# A nanobody on a helix-turn-helix surface

The surface covered here combines helices and short loops, with polar and hydrophobic side chains lying close together. It belongs to a helix-turn-helix domain-containing protein from Bacteroidota, of which the sequence shown may be one domain. The binder is a 117-residue nanobody with three variable loops, CDR1, CDR2 and CDR3.

Target: MKSDRVCIFPKDVQRITGRSERYGRLLLHQIRKHFDKEPHHFITPEEFAEYTGLNIETVKEFLID

Starting binder: QVQLVESGGGLVQAGDSLRLSCAASGRTDSINSMGWFRQAPGKERERVASIHVILDSTDYADSVKGRFTISRDNAKRTLYLQMNTLKPEDTAVYYCAARDASKRIYWGQGTQVTVSS

This is the structural model for those sequences.
């Protein structure tokens, strides 16, 4: 119902990690491979948190529009 | 699949410094956390320090804050623990640990640190 972010993009990873947007693309690629996803599939905050070992609430704090 | 080998332990005097190393090999690409644990005789294994491989954020047990520093060299796949101002109560077997994205935990064999007064 509310407009919550459902996907993690490279700029979100940059915001979360303090690293480059290029690093964000690399990390999302690795996450897709981990979950056996196709290259065009989006990565959810939950998947990102699971792969990275971060708390899901911490991940969501960095998701802004 | 991941092997961890510690080194750098030994016998030292109170107030001395030691640097522990942990060489990681194998399938390390999904490791998201590494750390040092220790176990003194008759006690439970306890976390000493940890580092998040992606964020590089660190966390320390209260008993070692300000004295111990965890760091890593990503190019060499090596984790370090710099231990300064050592005390007899730091005497323990120190273990390197790593956690992967599947929540598996890998342990090294341990290295003995003994601090005499």
């Amino acid at each position: 119902m509310k407009s919550d972010r459902v996907c993690i993009f490279p700029k979100d990873v940059q915001r979360i990690t303090g690293r480059s947007e290029r690093y964000g693309r690399l990390l999302l690629h690795q996450i897709r491979k981990h979950f056996d996803k196709e290259p065009h599939h989006f990565i959810t905050p939950e998947e990102f948190a699971e792969y990275t070992g971060l708390n899901i609430e911490t991940v969501k704090e960095f998701l802004i529009d | 699949q991941v092997q961890l080998v510690e080194s750098g332990g030994g016998l030292v005097q109170a107030g001395d410094s030691l640097r522990l190393s942990c060489a990681a090999s194998g399938r390390t690409d999904s490791i998201n956390s590494m750390g040092w644990f220790r176990q003194a005789p008759g006690k439970e294994r306890e976390r000493v320090a940890s580092i998040h491989v992606i964020l590089d954020s660190t966390d320390y047990a209260d008993s070692v804050k300000g004295r111990f520093t965890i760091s890593r060299d990503n190019a060499k796949r090596t984790l370090y623990l710099q231990m300064n101002t050592l005390k007899p109560e730091d005497t323990a077997v120190y273990y390197c640990a790593a956690r992967d994205a599947s929540k598996r935990i890998y342990w090294g064999q341990g290295t003995q640190v003994t601090v005499s007064s």

Numbering runs sequentially along each chain and follows no antibody scheme. All structures and outcomes are computed, and no experiment supports any statement about binding. Each variant is compared with the template, meaning the best design so far. The first template is the starting binder, which has no reliably predicted position on the target.

## The binder's three loops

When N32R in CDR1 and S102R in CDR3 are introduced, the predicted complex is weaker. Both put a long, positively charged side chain in place of a small polar one. Neither template nor variant docks convincingly, so there are no contacts to explain the difference.

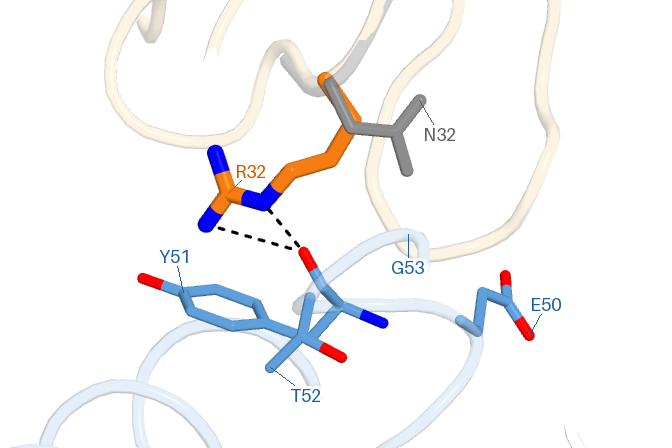
N32R near the target's Glu50, Tyr51, Thr52 and Gly53, with the old binder laid onto the new pose; old side chains are gray, new ones orange and target residues blue. In every panel, a dashed line is a polar contact in that particular model; the text follows the consensus of the predictions, so the two can differ.

Carrying S33T in CDR1 and V53T in CDR2, the binder forms a stronger predicted interaction than the template. A defined pose emerges, with the binder's Thr53 making a backbone hydrogen bond to the target's Arg19, while its Thr33 has no consistent partner. Threonine resembles valine in shape but adds a hydroxyl, which may suit that polar neighborhood, although either change could be responsible. This variant becomes the template.

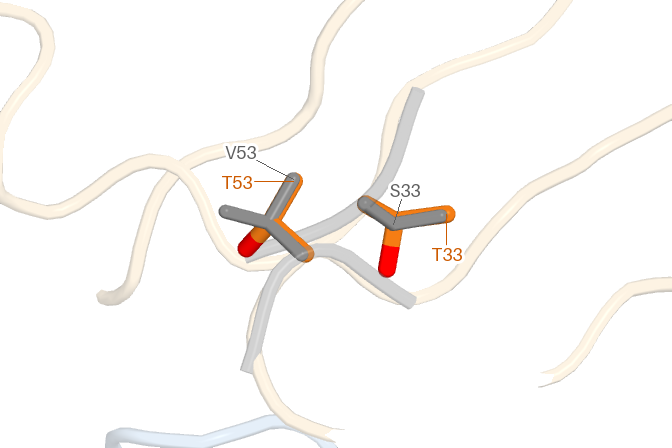
V53T and S33T, with no target residue near enough to draw.

Honestly, the variant with I54G in CDR2 and S102N looks like a big step backward in the prediction. The binder's Ile54 rests against the target's Thr52 and makes a backbone hydrogen bond to Arg19, whereas the binder's Ser102 only grazes the target's His34. The variant has no dependable pose. Glycine removes a hydrophobic side chain and loosens the backbone, a plausible cause that cannot be separated from S102N.

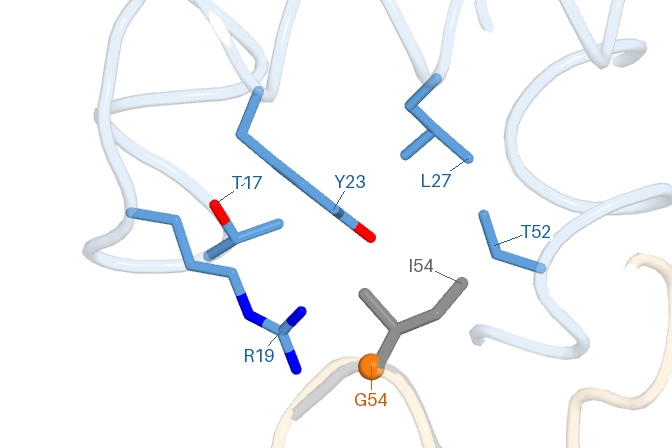
I54G laid onto the template's pose, with the target's Thr17, Arg19, Tyr23, Leu27 and Thr52.

The variant with H52N and L55I, both in CDR2, shows improved predicted binding. The binder's smaller Asn52 keeps histidine's hydrogen bond to the backbone of the target's Thr52, though not its packing against Leu54. The binder's Ile55, like the leucine before it, lies against the target's Thr17 and Leu54. Elsewhere, the binder's Asp29 loses a backbone hydrogen bond to the target's Tyr51, its Ser30 eases off that residue, and its Asp56 loses a salt bridge with the target's Arg19. The contacts do not explain the gain, but both changes enter the template.

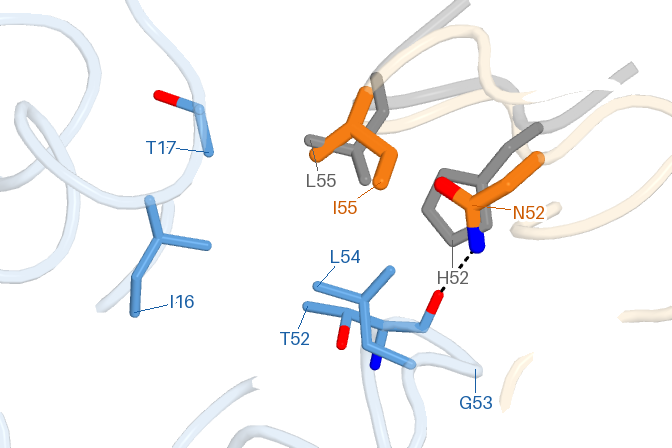
L55I and H52N beside the target's Ile16, Thr17, Thr52, Gly53 and Leu54.

## Around the target's Tyr51 and Thr52

When A101K is introduced in CDR3, the modelled complex is much weaker. The binder's Ala101 sets its methyl group against the target's Tyr51, and with lysine the binder can no longer be placed reliably. Since this change comes alone, the loss belongs to it: the spot probably cannot accommodate lysine's length, its charge, or both.

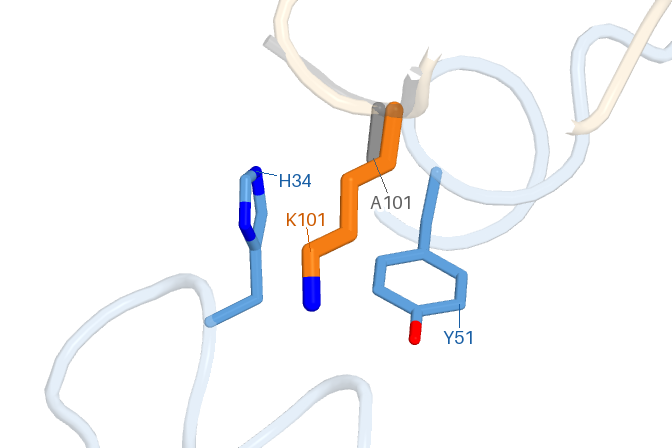
A101K with the target's His34 and Tyr51.

Carrying N32V and I55L, the binder forms a far weaker predicted interaction, and its pose becomes uncertain. The binder's Asn32 hydrogen-bonds to the backbone of the target's Tyr51 and leans on Thr52; valine's side chain cannot make such a bond. I55L restores a leucine that earlier docked against the same target residues as isoleucine, Thr17 and Leu54. That makes N32V the likelier cause, without proving it.

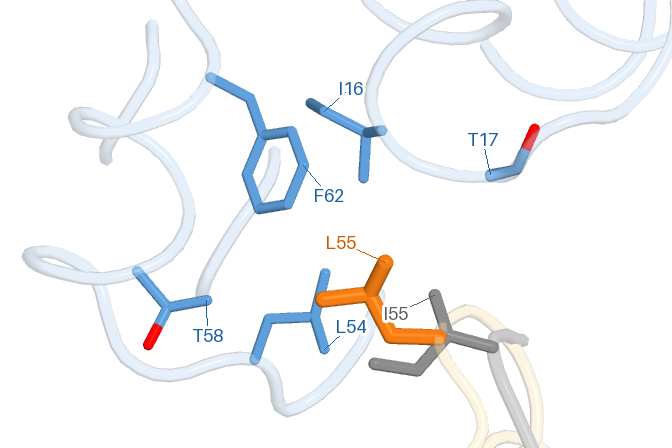
I55L among the target's Ile16, Thr17, Leu54, Thr58 and Phe62.

The mutant combining T53S and S102I looks like a large setback in the model, with no trustworthy docking. In the template, the binder's Thr53 makes its backbone hydrogen bond to the target's Arg19, and its Ser102 just brushes the target's His34. Serine lacks threonine's branching, which may help shape CDR2, while isoleucine adds hydrophobic bulk to CDR3. Either could be the problem.

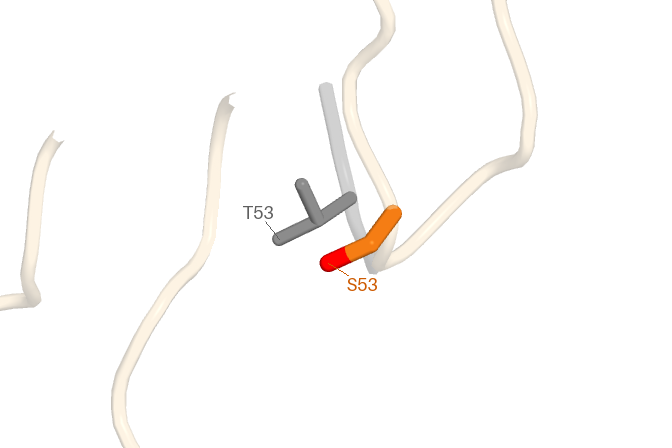
T53S, with no target residue within drawing range.

The I54Y variant shows improved predicted binding. The binder's Tyr54 keeps isoleucine's contact with the target's Thr52 and also reaches Leu27, although the backbone hydrogen bond to Arg19 is absent in this model. The aromatic ring seems to cover hydrophobic surface that isoleucine is too short to reach. This change earns the credit by itself and joins the template.

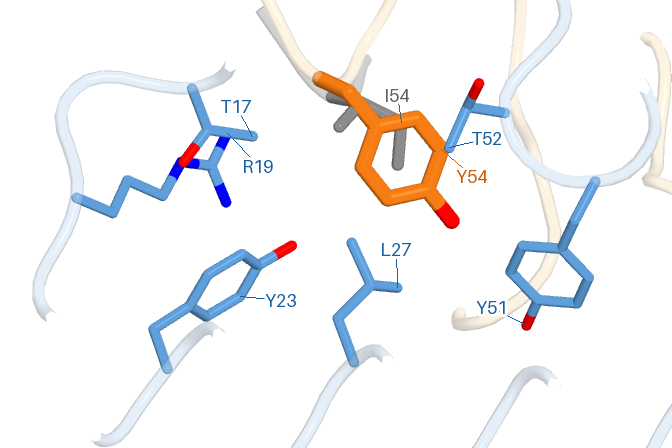
I54Y with the target's Thr17, Arg19, Tyr23, Leu27, Tyr51 and Thr52.

## The CDR1 edge and the CDR2 tip

When D29E is introduced in CDR1, the predicted complex is essentially no different. At the binder's position 29, aspartate and glutamate alike only skim the target's Tyr51. The same charge on a slightly longer arm finds no new partner, and the template keeps Asp29.

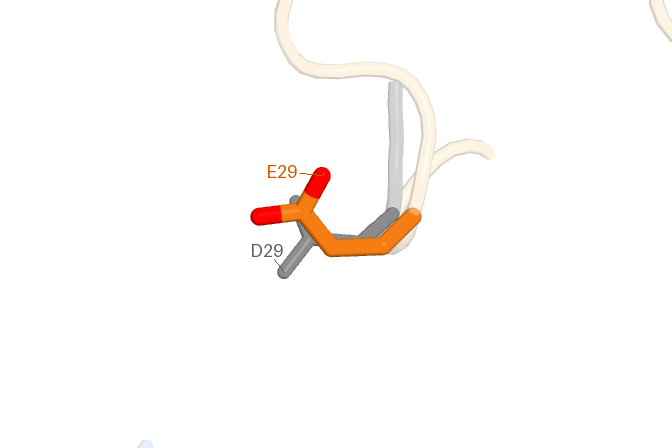
D29E, with no target residue close enough to show.

Carrying T53Q and Y54M, the binder forms a much weaker computed interaction and has no settled position. The changes strike both the binder's Thr53, with its backbone bond to the target's Arg19, and its Tyr54, which covers the target's Leu27 and Thr52. Glutamine and methionine are flexible and may hold the loop's shape less well than a branched side chain and a rigid ring.

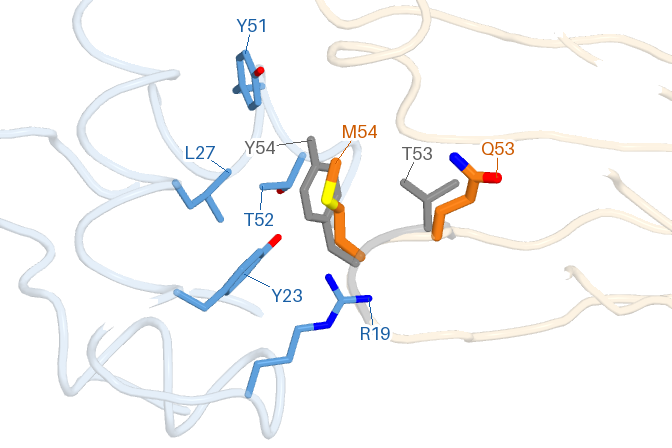
Y54M and T53Q with the target's Arg19, Tyr23, Leu27, Tyr51 and Thr52.

Honestly, the mutant with I55W and A101L looks like a major step backward in the prediction. The binder's Ile55 now nestles against the target's Ile16 and Leu54, and its Ala101 against Tyr51. Enlarging both leaves no credible pose. Crowding at either site could explain this; at position 101, it would agree with the lysine result.

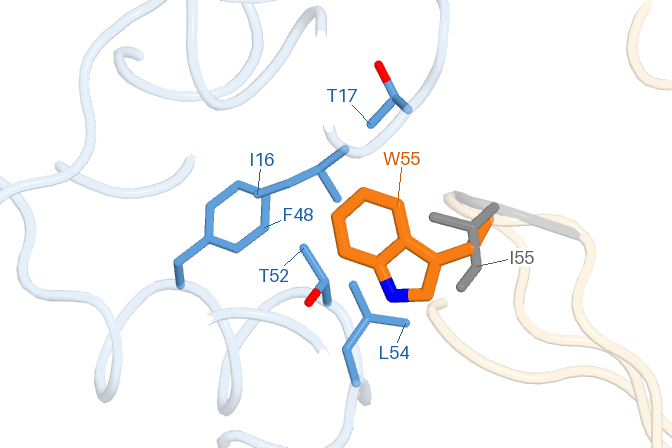
I55W laid onto the template's pose, with the target's Ile16, Thr17, Phe48, Thr52 and Leu54.

The variant with N32S and S102T shows sharply reduced predicted binding. The binder's Ser32 still meets the target's Thr52, but loses asparagine's hydrogen bond to the Tyr51 backbone and its contact with Gly53. The binder's Thr102 grazes the target's His34 just as serine does. The visible losses thus point to position 32, where serine is probably too short, though S102T cannot be cleared.

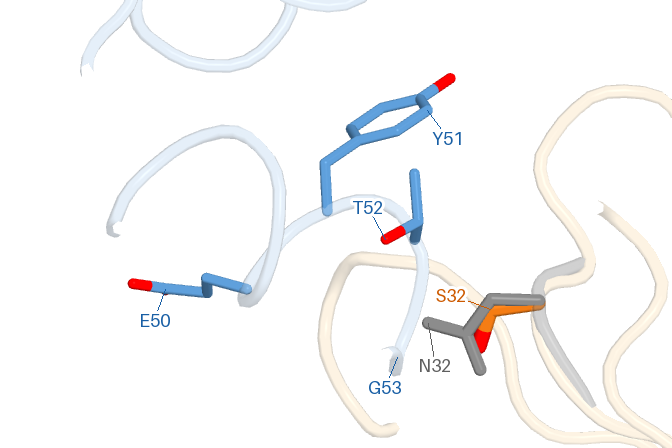
N32S next to the target's Glu50, Tyr51, Thr52 and Gly53.

When S30G and Y54I are introduced, the modelled complex is weaker. The binder's Gly30 gains a backbone hydrogen bond to the target's Tyr51, which serine hardly reaches. Its Ile54 recovers the backbone bond to the target's Arg19 and stays on Thr52, but gives up Leu27. Since tyrosine has already beaten isoleucine in a direct comparison, losing the ring probably outweighs the added bonds.

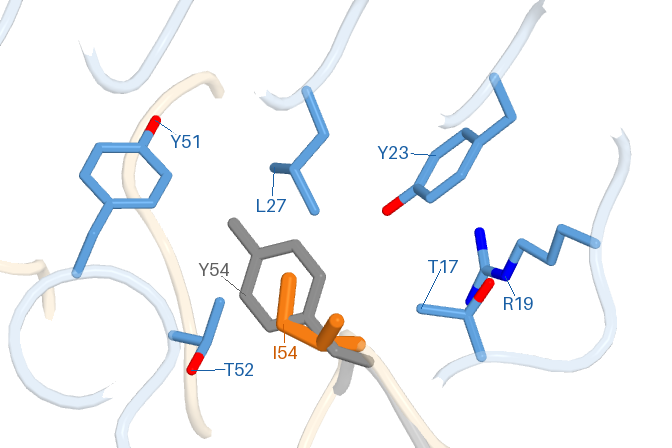
Y54I with the target's Thr17, Arg19, Tyr23, Leu27, Tyr51 and Thr52.

## CDR2 beside the target's Thr52 and Leu54

Carrying N52T and S102A, the binder forms a far weaker predicted interaction, with no reliable docking. The binder's Asn52 bonds to the backbone of the target's Thr52 and, in this template, also rests on Leu54. Threonine's hydroxyl sits nearer the main chain and may not span that gap. Alanine replaces a serine that is only marginally in contact with the target's His34, but its effect is not isolated.

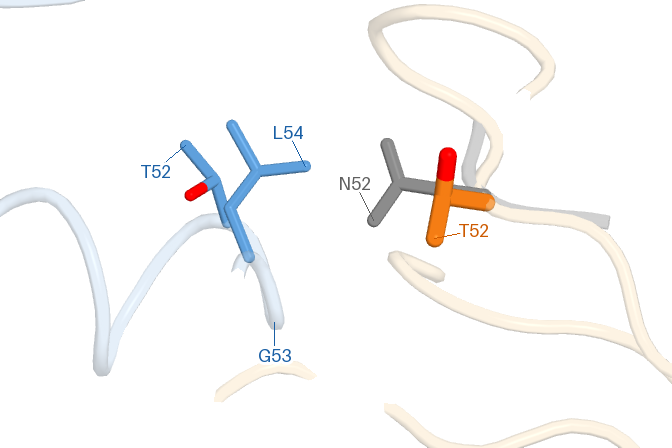
N52T beside the target's Thr52, Gly53 and Leu54.

The mutant with Y54W and I55F looks like a large step backward in the model. The binder's Trp54 keeps the target's Leu27, trades Thr52 for Tyr23 and Tyr51, and makes a backbone hydrogen bond to Tyr23. Its Phe55 adds the target's Thr17, Phe48 and Thr52 to Ile16 and Leu54. The binder's Asp56 regains its salt bridge with the target's Arg19, while its Thr53 loses the backbone bond there. The larger rings may push CDR2 out of place, so a broader footprint need not mean a better fit.

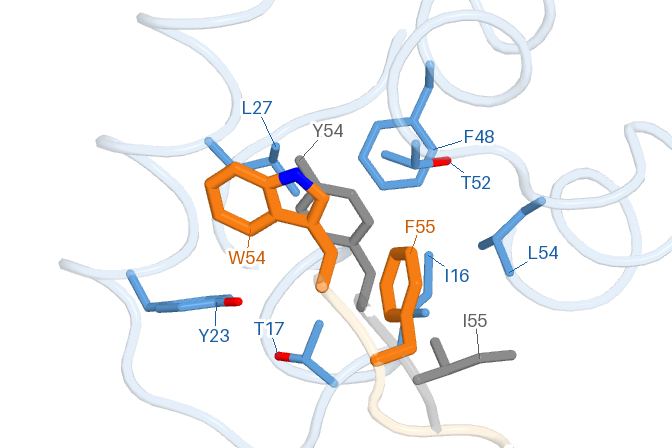
Y54W and I55F with the target's Ile16, Thr17, Tyr23, Leu27, Phe48, Thr52 and Leu54.

The variant with N52L and Y54W shows greatly reduced predicted binding and cannot be placed with confidence. Leucine is about asparagine's size, but its side chain cannot hydrogen-bond to the backbone of the target's Thr52. Tryptophan may also be too broad for tyrosine's seat on the target's Leu27 and Thr52.

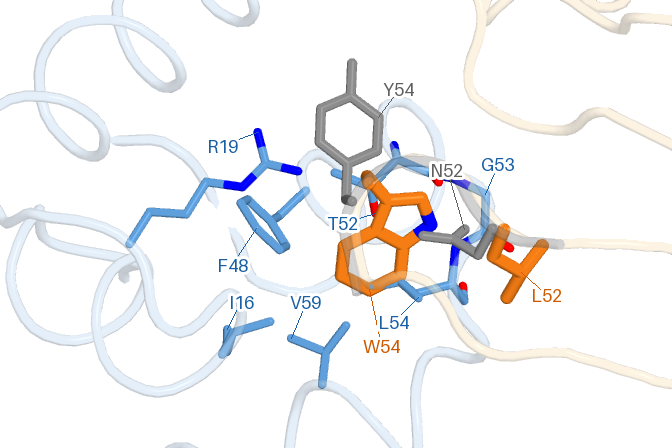
Y54W and N52L laid onto the template's pose, with target residues including Ile16, Arg19, Phe48, Thr52 and Leu54.

When N52H and Y54N are introduced, the predicted complex is much weaker and its geometry uncertain. Histidine at the binder's position 52 has made the bond to the target's Thr52 backbone before, so suspicion falls more on Y54N. A short polar amide is probably a poor substitute for a ring lying against the target's Leu27.

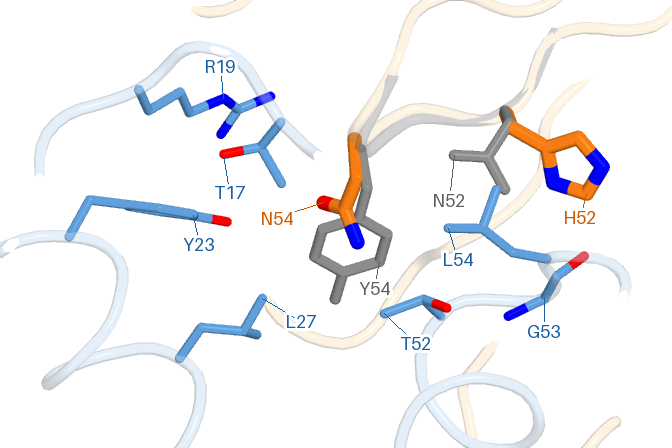
Y54N and N52H laid onto the template's pose, with target residues including Arg19, Tyr23, Leu27, Thr52 and Leu54.

Carrying N52Y and Y54W, the binder forms a far weaker modelled interaction, again without a dependable pose. Bulky rings replace both the amide that bonds to the target's Thr52 backbone and the tyrosine that covers its Leu27. Crowding is plausible, but tryptophan never appears alone, so the blame cannot be divided.

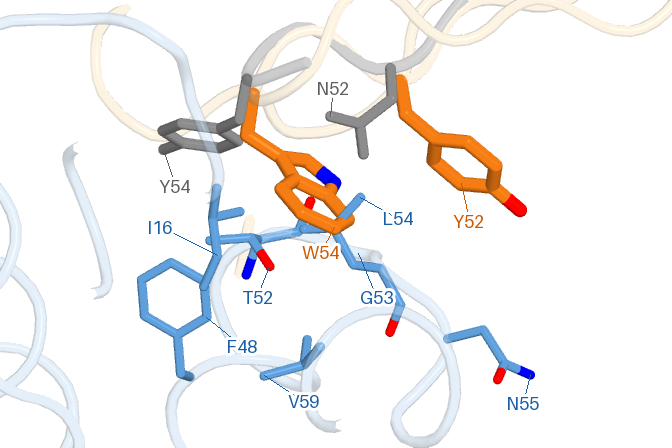
Y54W and N52Y laid onto the template's pose, with target residues including Ile16, Phe48, Thr52, Leu54 and Val59.

## CDR1 near the target's Gln30 and Tyr51

Honestly, the mutant with D29E and S30G looks like an improvement in the prediction. The binder's Glu29 now lies against the target's Gln30, where aspartate only skims Tyr51. The binder's Gly30, like serine, makes just glancing contact with that tyrosine. D29E alone is neutral, so glycine may give the loop freedom to bring glutamate into reach, or may help by itself. Both changes are kept.

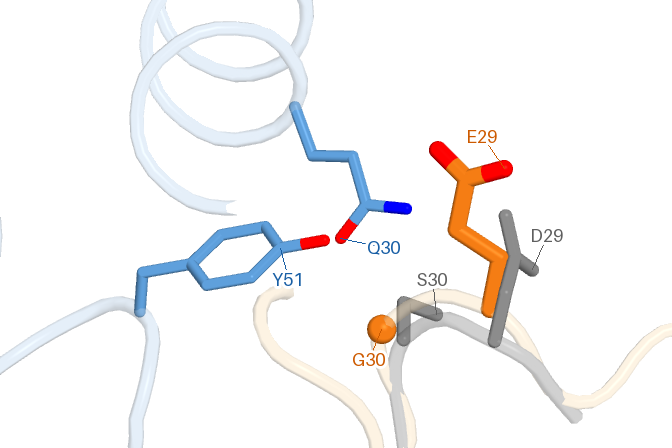
D29E and S30G with the target's Gln30 and Tyr51.

## The interface as a whole

That variant is the best design overall, carrying D29E, S30G, S33T, H52N, V53T, I54Y and L55I. It is predicted to bind far better than the starting binder, although confidence in its interface is only moderate.

Final binder: QVQLVESGGGLVQAGDSLRLSCAASGRTEGINTMGWFRQAPGKERERVASINTYIDSTDYADSVKGRFTISRDNAKRTLYLQMNTLKPEDTAVYYCAARDASKRIYWGQGTQVTVSS

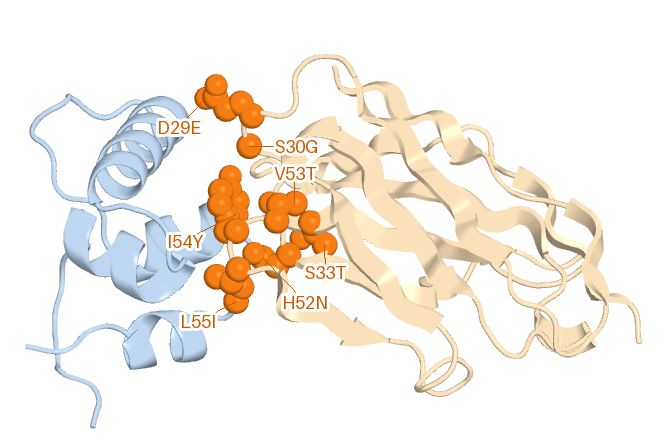
The final complex, with the target pale blue, the binder pale orange and side chains that differ from the start shown as orange spheres.

The predictions favor an interface carried mainly by CDR2. The binder's position 52 suits a compact hydrogen-bonding side chain, asparagine, that meets the backbone of the target's Thr52. Threonine is favored at binder position 53 and tyrosine at 54. Both make backbone hydrogen bonds to the target's Arg19 in the final model, and the tyrosine covers the target's Leu27 and Thr52. Binder position 55 suits a medium-sized aliphatic residue, isoleucine, against the target's Ile16 and Leu54.

Around the target's Tyr51, the models favor the binder's Asn32 for reaching the backbone and its small Ala101 for close packing. They also favor the binder's Glu29 together with Gly30, which brings CDR1 against the target's Gln30.

The predictions argue most directly against lysine at binder position 101. From paired changes, they also discourage large rings at 55, replacing Tyr54 or Thr53, and side chains at 32 or 52 that cannot reach the target's backbone. Every variant altering the binder's Ser102 is predicted to be worse, though each carries another change. The binder's framework Arg72 remains near the like-charged Arg19 of the target, a possible repulsion that no variant tests. Overall, the models favor well-placed hydrogen bonds and snug, moderately sized side chains over added bulk.